# Replacements in a minibinder against a Bacteroidales tetratricopeptide repeat protein

The binder covered a mostly helical surface of a tetratricopeptide repeat-containing protein from Bacteroidales, where exposed tyrosines lay among charged and polar side chains.

Target sequence: MMEKKSYDDLYDALEHCKVDSEEEFELYKEMVAICEDGIKDFRDDLEDDGARGFMPLEVDHYAAPMDNLSRIYMKRGEHDKALHLLEQVMPMYRILEIFEKKYTYQRCYALKAMAECLDKLGRDNMAILCKYELKHLQQEVLESRENAGSCFK

Starting minibinder, 68 residues: MSPEQKKVIEGLRDQIEKSDIDEEVFERLQAEIEAAEEEGEINYNMAIKLIQELDAAAKRSHARRKGL

Backbone model:
């Protein structure tokens, strides 16, 4: 019996889409639907401290489509839908950053997007909290660049 | 990836590679990458990758300046 399109099939199709096309939007929605189903099963693993530390590729596999779809929703003015995805994504990027510091940039841009969504939705207090966290994270990134080569004192 | 997106990416990478990157240059290039994504010239995944490349290049520029 033939199976539905896999995540990998959707990812391959996505690589041939034009940026901001309707095809891109529909593919990301299909990918996110798969990820949301997978997250229900994966949630138990995330709550197990031991298991959570050993699945970085699977976490990125779920986070990236949600993050990308949130940006499409933002460009379409659907800030409530974008925020819903970003709220799911933020814990994933916090976990990923433990393993690879490059995910600090994903966290920064997710926080910036969350703050924008919250501002558009009139949730100023929550937007301020996101901006506060973002400011501290950006300072850490800046200090990382300024300290490059410091071990050669 | 479309030929148009590829051309934008190559242009941004050339600037990253050829620039001596201080804080002012970093902010300008970051803003250019962000604008390219906002305008739909590159997708969000590529914008993040370019920011990470910019960060690495800035670290190399900073280390080079300290060596002087």
């Amino acid at each position: 019996m033939m199976e539905k399109k896999s995540y990998d099939d959707l990812y391959d199709a996505l690589e041939h889409c034009k940026v901001d096309s309707e095809e891109e939007f529909e593919l990301y929605k299909e990918m996110v639907a798969i990820c949301e189903d997978g997250i229900k099963d994966f949630r138990d693993d995330l709550e197990d401290d031991g298991a959570r530390g050993f699945m970085p590729l699977e976490v990125d596999h779920y986070a990236a489509p949600m993050d990308n779809l949130s940006r499409i929703y933002m460009k379409r003015g659907e800030h409530d839908k974008a925020l819903h995805l970003l709220e799911q994504v933020m814990p994933m990027y916090r976990i990923l950053e433990i393993f690879e510091k490059k995910y600090t940039y994903q966290r920064c841009y997710a926080l910036k997007a969350m703050a924008e969504c919250l501002d558009k939705l009139g949730r100023d207090n929550m937007a301020i909290l996101c901006k506060y966290e973002l400011k501290h994270l950006q300072q850490e990134v800046l200090e990382s660049r300024e300290n490059a080569g410091s071990c050669f004192k | 990836m479309s030929p148009e997106q590829k051309k934008v990416i190559e242009g941004l990478r050339d600037q990253i590679e050829k620039s001596d990157i201080d804080e002012e240059v970093f902010e300008r290039l970051q803003a250019e990458i962000e604008a390219a994504e906002e305008e739909g010239e590159i997708n969000y995944n590529m914008a993040i990758k370019l920011i990470q490349e910019l960060d690495a290049a800035a670290k190399r520029s900073h280390a080079r300046r300290k060596g002087l």

All structures, and all effects on binding, were computed rather than measured. Each mutant carried replacements in the binder and was built from, and compared with, the current lead.

## Mutant 1: Glu37→Ile + Ile48→Met

Glu37 in helix 2 formed a salt bridge with target Lys75, and Ile48 in helix 3 lay against target Gln106 and Tyr109. Predicted binding was reduced, and the pair was dropped. Ile37 kept only a backbone hydrogen bond and Met48 lost Gln106, so either loss could have contributed.

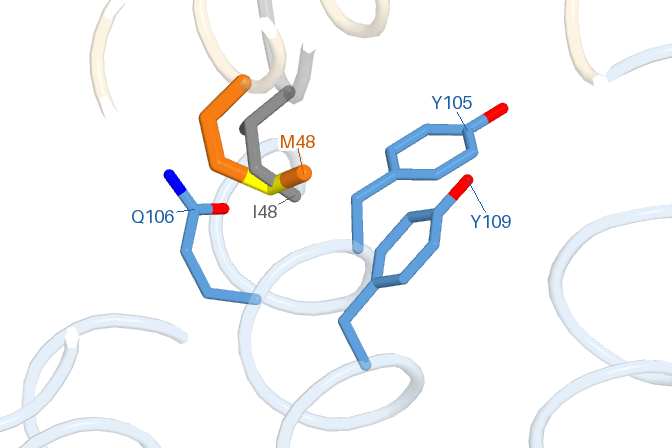
Ile48→Met beside target Tyr105, Gln106 and Tyr109, with the old side chain gray, the new one orange and target residues blue. Throughout, dashed lines are the polar contacts of just the one model drawn; some don't hold up in repeat predictions, and the text doesn't count them.

## Mutant 2: Tyr44→Phe + Gln52→Tyr

In helix 3, Tyr44 touched target Asp67, Asn68 and Tyr109 and hydrogen-bonded to Arg71, while Gln52 bonded to target Lys102 and Gln106. The pair was predicted to be tolerated but was not adopted. Phe44 kept the packing without the hydrogen bond, suggesting a dispensable hydroxyl. Tyr52 traded its Lys102 bond for contact with target Tyr105.

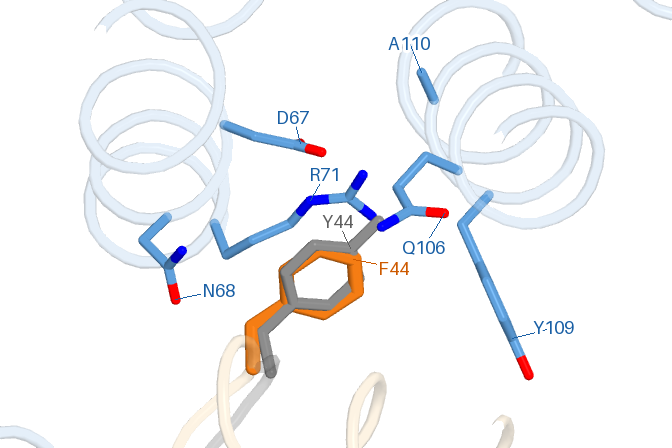
Tyr44→Phe among target Asp67, Asn68, Arg71 and Tyr109.

## Mutant 3: Ser2→Thr + Met46→Lys

Neither Ser2, near the N-terminus, nor Met46, in helix 3, touched the target steadily. The mutant outperformed the starting design in silico and became the current lead. Thr2 grazed target Glu15, His16 and Cys17, while Lys46 formed a salt bridge with Glu15, a plausible source of the gain.

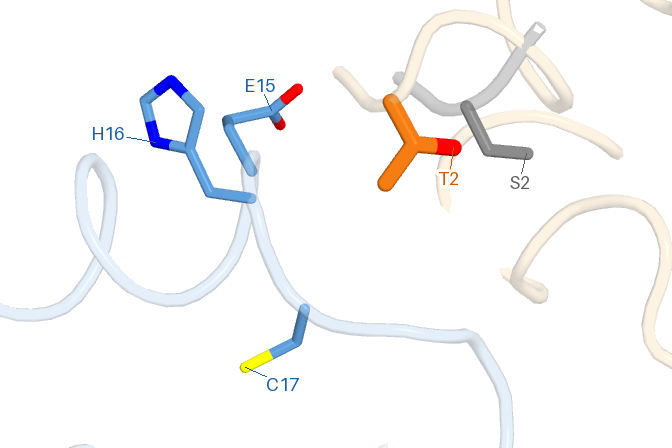
Ser2→Thr near target Glu15, His16 and Cys17.

## Mutant 4: Asn43→Thr + Tyr44→Leu

Loop residue Asn43 rested on target Val19, and Tyr44 bonded to target Arg71. The combination was computed to be strongly unfavorable and was discarded. Thr43 only brushed Val19, and Leu44 lost the hydrogen bond and contact with target Tyr109. A branched side chain may have substituted poorly for a flat ring.

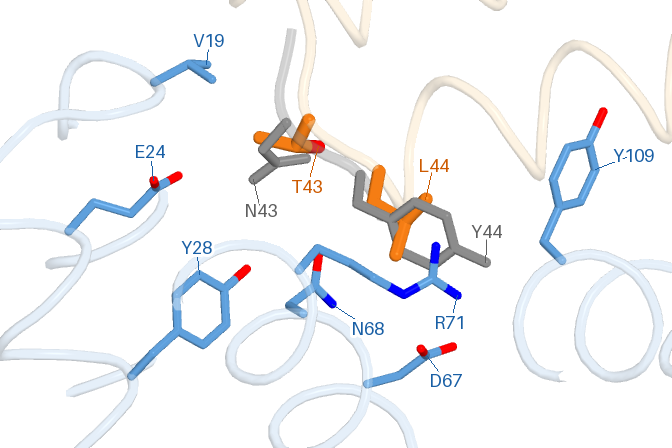
Asn43→Thr + Tyr44→Leu with target Val19, Asn68, Arg71 and Tyr109.

## Mutant 5: Phe26→Tyr + Lys59→Met

Phe26 in helix 2 leaned on target Arg145. Lys59 in helix 3 bonded to target Ser144 and lay along Arg145 and Ala148. Predicted binding was sharply reduced, so the current lead stayed. Tyr26 gained a hydrogen bond to Arg145, but Met59 lost Ser144 and Ala148, suggesting that lysine's polar tip was useful.

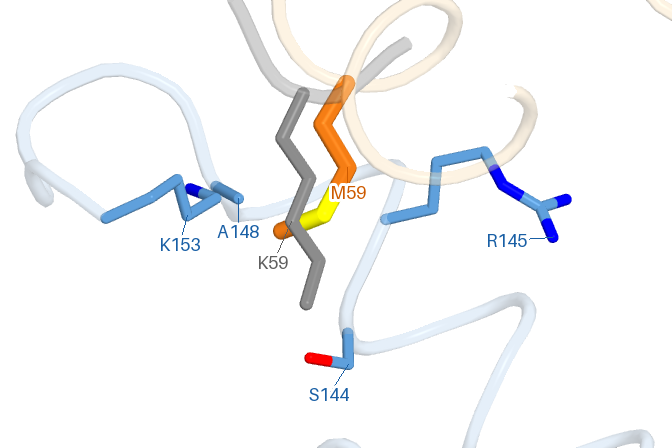
Lys59→Met beside target Ser144, Arg145 and Ala148.

## Mutant 6: Ile48→Ala + Ile51→Leu

Both helix 3 isoleucines covered target Tyr105 and Tyr109. Predicted binding was essentially unchanged, and neither replacement was kept. Ala48 nearly lost touch with the target, but Leu51 still covered both rings, and new hydrogen bonds from binder Gln30 and Tyr44 may have compensated.

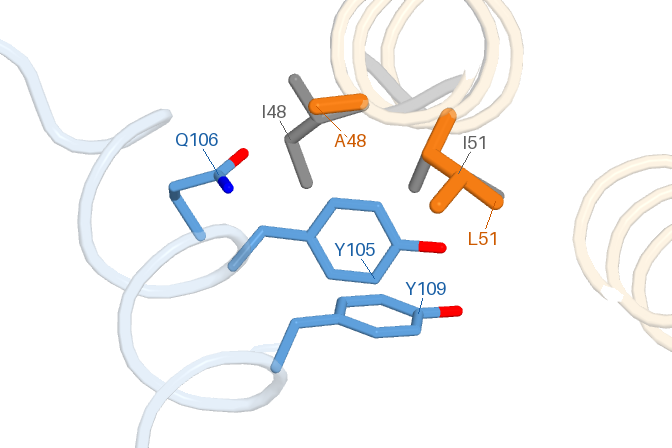
Ile48→Ala + Ile51→Leu against target Tyr105, Gln106 and Tyr109.

## Mutant 7: Phe26→Val + Ile42→Leu

Phe26 contacted target Arg145, and loop residue Ile42 skimmed target Val19. The mutant performed about as well in silico as the current lead, which stayed. Leu42 remained peripheral and Val26 hardly reached Arg145, but binder Glu23 gained a salt bridge to that arginine, perhaps offsetting the missing ring.

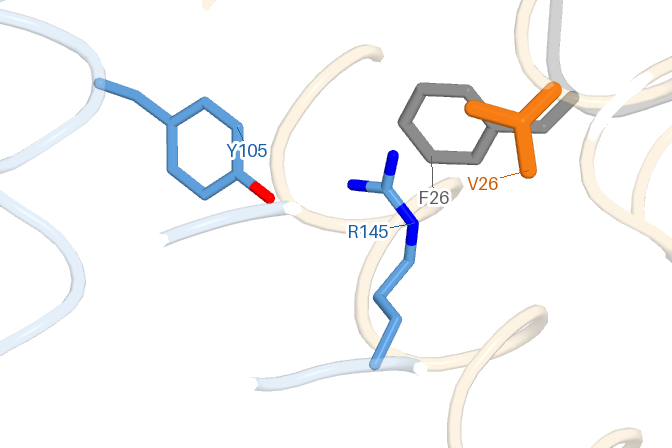
Phe26→Val near target Tyr105 and Arg145.

## Mutant 8: Glu27→Gln + Asn43→Ser

Glu27 in helix 2 had no steady partner, while Asn43 sat on target Val19. The pair was predicted to be advantageous and was carried forward. Both new residues made only glancing contacts, so the benefit may have been indirect: binder Glu23 now engaged target Leu142 and Arg145, and binder Tyr44 bonded to target Asp67.

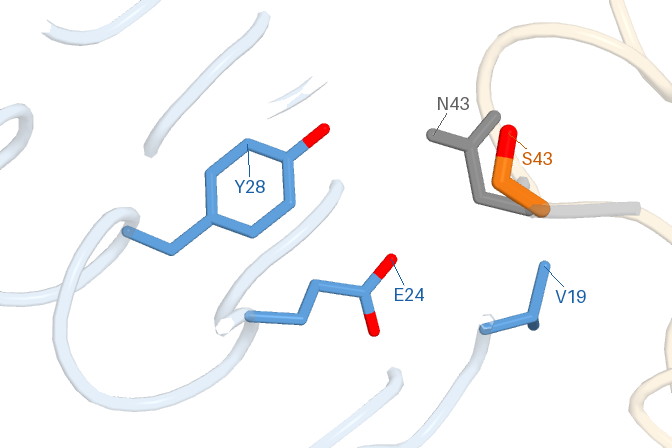
Asn43→Ser near target Val19, Glu24 and Tyr28.

## Mutant 9: Asn45→Tyr + Ile51→Met

In helix 3, Asn45 made a backbone hydrogen bond to target Asn68, and Ile51 covered target Tyr105 and Tyr109. The mutant underperformed in silico and was set aside. Both positions kept their contacts, leaving the result largely unexplained, although binder Glu23 lost target Leu142.

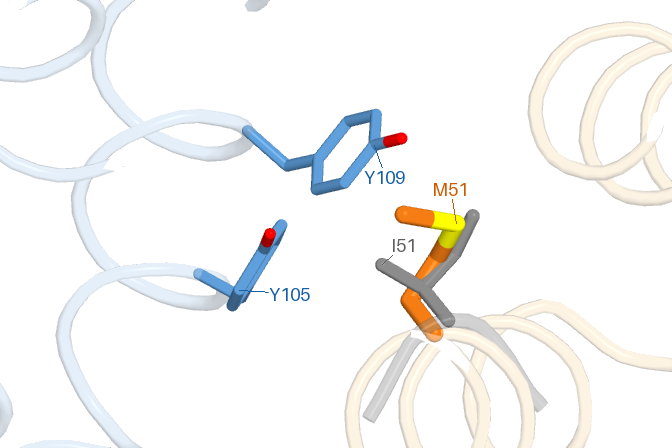
Ile51→Met against target Tyr105 and Tyr109.

## Mutant 10: Gln52→His + His62→Thr

Gln52 bonded to target Gln106 and the Lys102 backbone. His62, late in helix 3, bonded to the target backbone at Glu146 and Ala148. Predicted binding was improved, making this the current lead. His52 kept both bonds and added packing against target Tyr105, which may have helped. Thr62 bonded to the target Arg145 backbone, while binder Lys66 picked up Glu146.

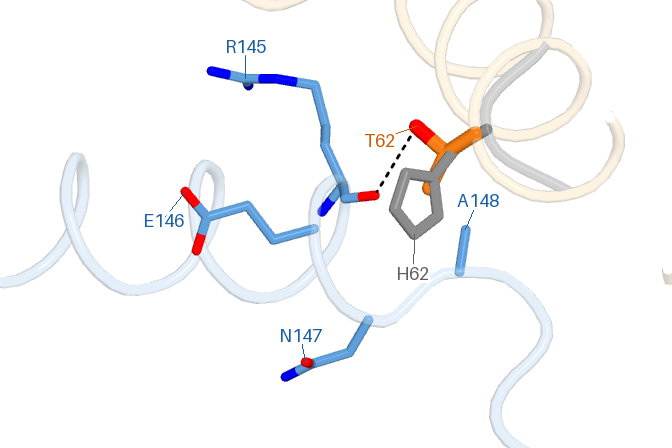
His62→Thr beside target Arg145, Glu146 and Ala148.

## Mutant 11: Glu38→Lys + Tyr44→Glu

Glu38 in helix 2 grazed target Lys75, and Tyr44 nestled against target Asp67, Asn68 and Arg71. The pair was predicted to be severely damaging and was dropped. No reliable binding arrangement emerged. Losing the ring, or placing like charges beside Lys75 and Asp67, could have been responsible.

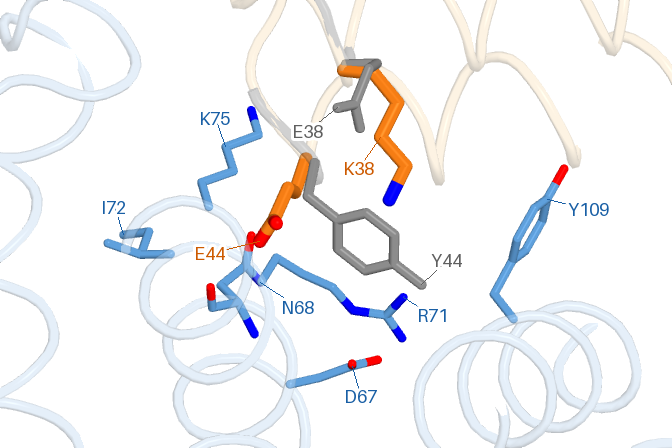
Glu38→Lys + Tyr44→Glu, overlaid on the earlier design's pose, near target Asp67, Arg71 and Lys75.

## Mutant 12: Gln15→Lys + Tyr44→His

Gln15 in helix 1 lacked steady target contacts, whereas Tyr44 both covered and bonded to target Arg71. The replacements were computed to be roughly neutral and were not retained. Lys15 stayed unengaged. His44 bonded to target Asp67 and Arg71 and lay against Asn68 and Arg71, suggesting that a smaller ring could serve.

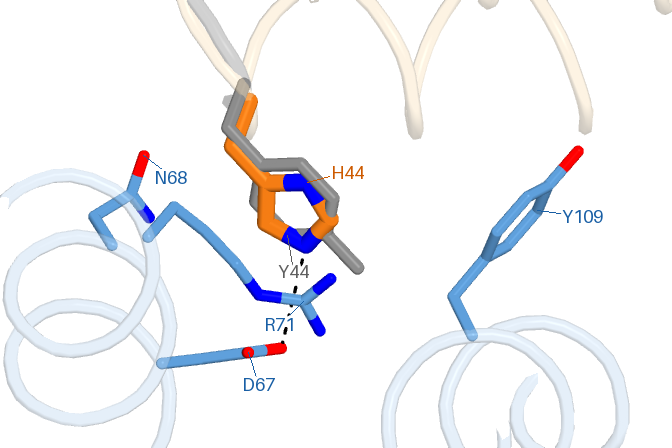
Tyr44→His among target Asp67, Asn68 and Arg71.

## Mutant 13: Gln30→Tyr + Asp55→Met

Gln30 in helix 2 hydrogen-bonded to target Tyr109, as Asp55 in helix 3 did to target Tyr105. This mutant badly underperformed in silico and was rejected. It could not be placed on the target with confidence, possibly because bulkier side chains had replaced two polar partners of the tyrosines.

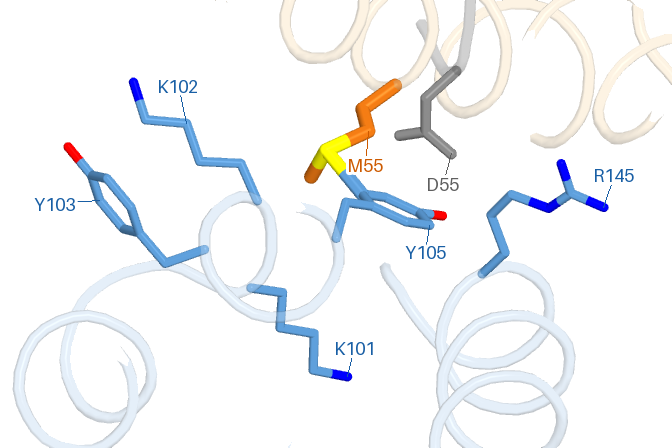
Asp55→Met near target Lys102, Tyr105 and Arg145.

## Mutant 14: Phe26→Trp + Asp55→Leu

Phe26 touched target Tyr105 and Arg145, and Asp55 bonded to that tyrosine. Predicted binding was greatly reduced, and the current lead stood. Both new side chains packed against the target, but the hydrogen bond vanished and binder Lys59 lost target Ser144 and Arg145. Added hydrophobic bulk may have disturbed this polar patch.

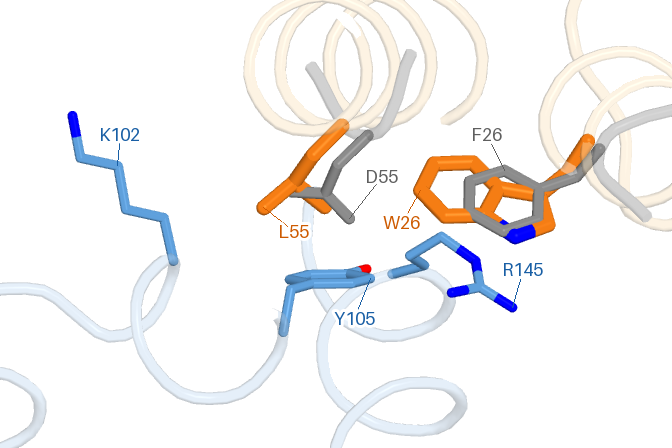
Phe26→Trp + Asp55→Leu with target Lys102, Tyr105 and Arg145.

## Mutant 15: Gly40→Thr + His52→Tyr

Loop residue Gly40 lightly touched target Val19, Asp20 and Lys75, while His52 engaged target Lys102, Tyr105 and Gln106. Computed to be highly unfavorable, the pair was abandoned. The model gave no dependable complex. Since Tyr52 had been tolerated in mutant 2, albeit in another background, lost glycine flexibility was a plausible cause.

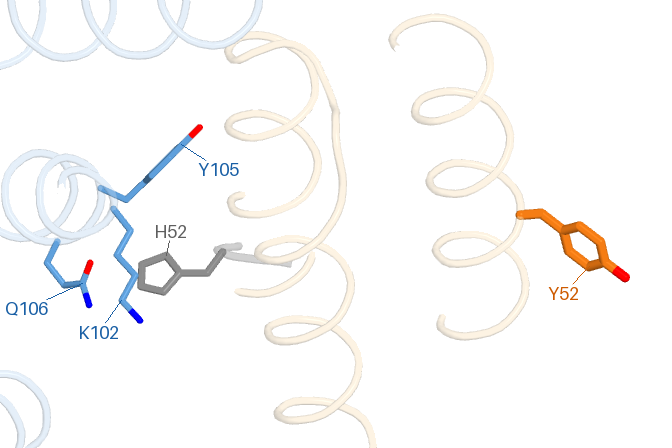
His52→Tyr, overlaid on the earlier design's pose, beside target Lys102, Tyr105 and Gln106.

## Mutant 16: Tyr44→Ser + His52→Asn

Tyr44 contacted target Asp67, Asn68 and Arg71, and His52 bonded to target Lys102 and Gln106. The replacements were predicted to be very damaging and were not kept. Ser44 reached only Arg71, and Asn52 made only faint contacts. Both were probably too small to span their sites.

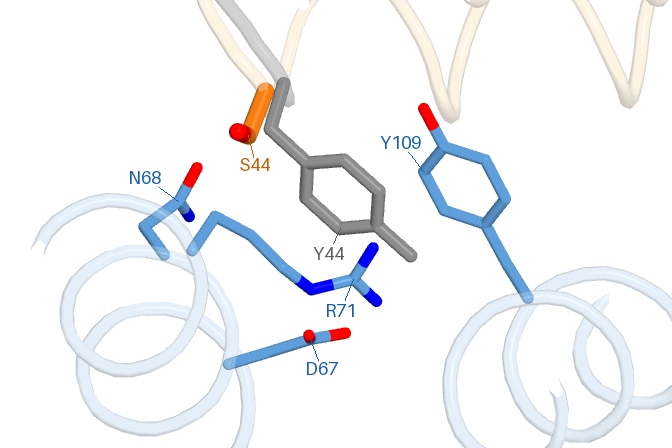
Tyr44→Ser among target Asp67, Asn68 and Arg71.

## Mutant 17: Glu41→Arg + Tyr44→Ala

Loop residue Glu41 brushed target Val19, and Tyr44 spanned target Asp67, Asn68 and Arg71. The mutant underperformed in silico by a wide margin and was discarded. Arg41 stayed marginal, Ala44 touched only Arg71, and binder Gln30, Glu34 and Ile51 lost interactions with target Tyr109. The ring may have helped seat both helices.

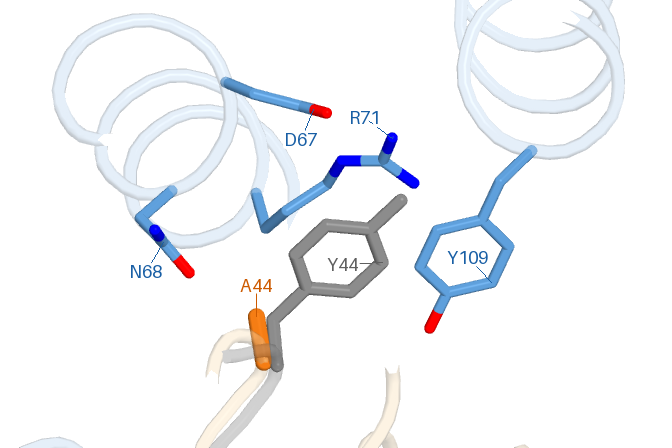
Tyr44→Ala with target Asp67, Asn68, Arg71 and Tyr109.

## The final design

Mutant 10 was the overall best, with predicted binding much improved over the start. It carried Ser2→Thr + Glu27→Gln + Asn43→Ser + Met46→Lys + Gln52→His + His62→Thr.

Final sequence: MTPEQKKVIEGLRDQIEKSDIDEEVFQRLQAEIEAAEEEGEISYNKAIKLIHELDAAAKRSTARRKGL

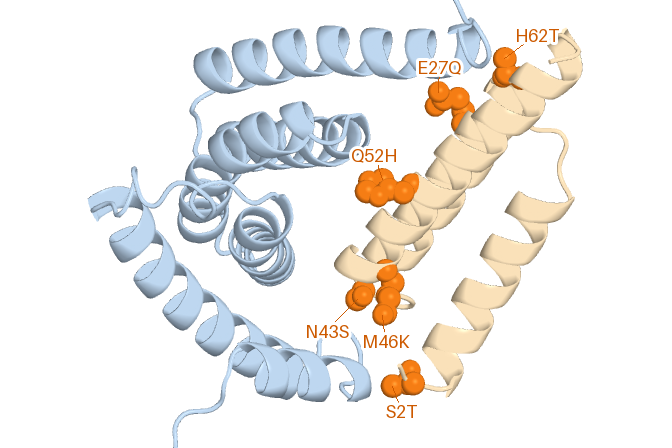
The final complex, with the target pale blue, the binder pale orange and side chains that differ from the start as orange spheres.

## What this target wants

Helices 2 and 3 carried most of the modelled interface. Because replacements came in pairs, preferences at single positions remained inferences.

The predictions favored an aromatic ring at binder position 44, against target Asn68 and Arg71. Around target Tyr105 and Tyr109, they favored isoleucine or leucine at binder position 51, flanked by polar Gln30 and Asp55, with His52 supplying both packing and hydrogen bonds. At the edges, they favored complementary charges (binder Lys46, Glu37 and Glu23 facing target Glu15, Lys75 and Arg145, respectively) and hydrogen-bond donors at binder positions 59, 62 and 66.

They disfavored mutants with a nonaromatic residue at binder position 44, hydrophobic replacements for Glu37, Asp55 or Lys59, or threonine in place of Gly40.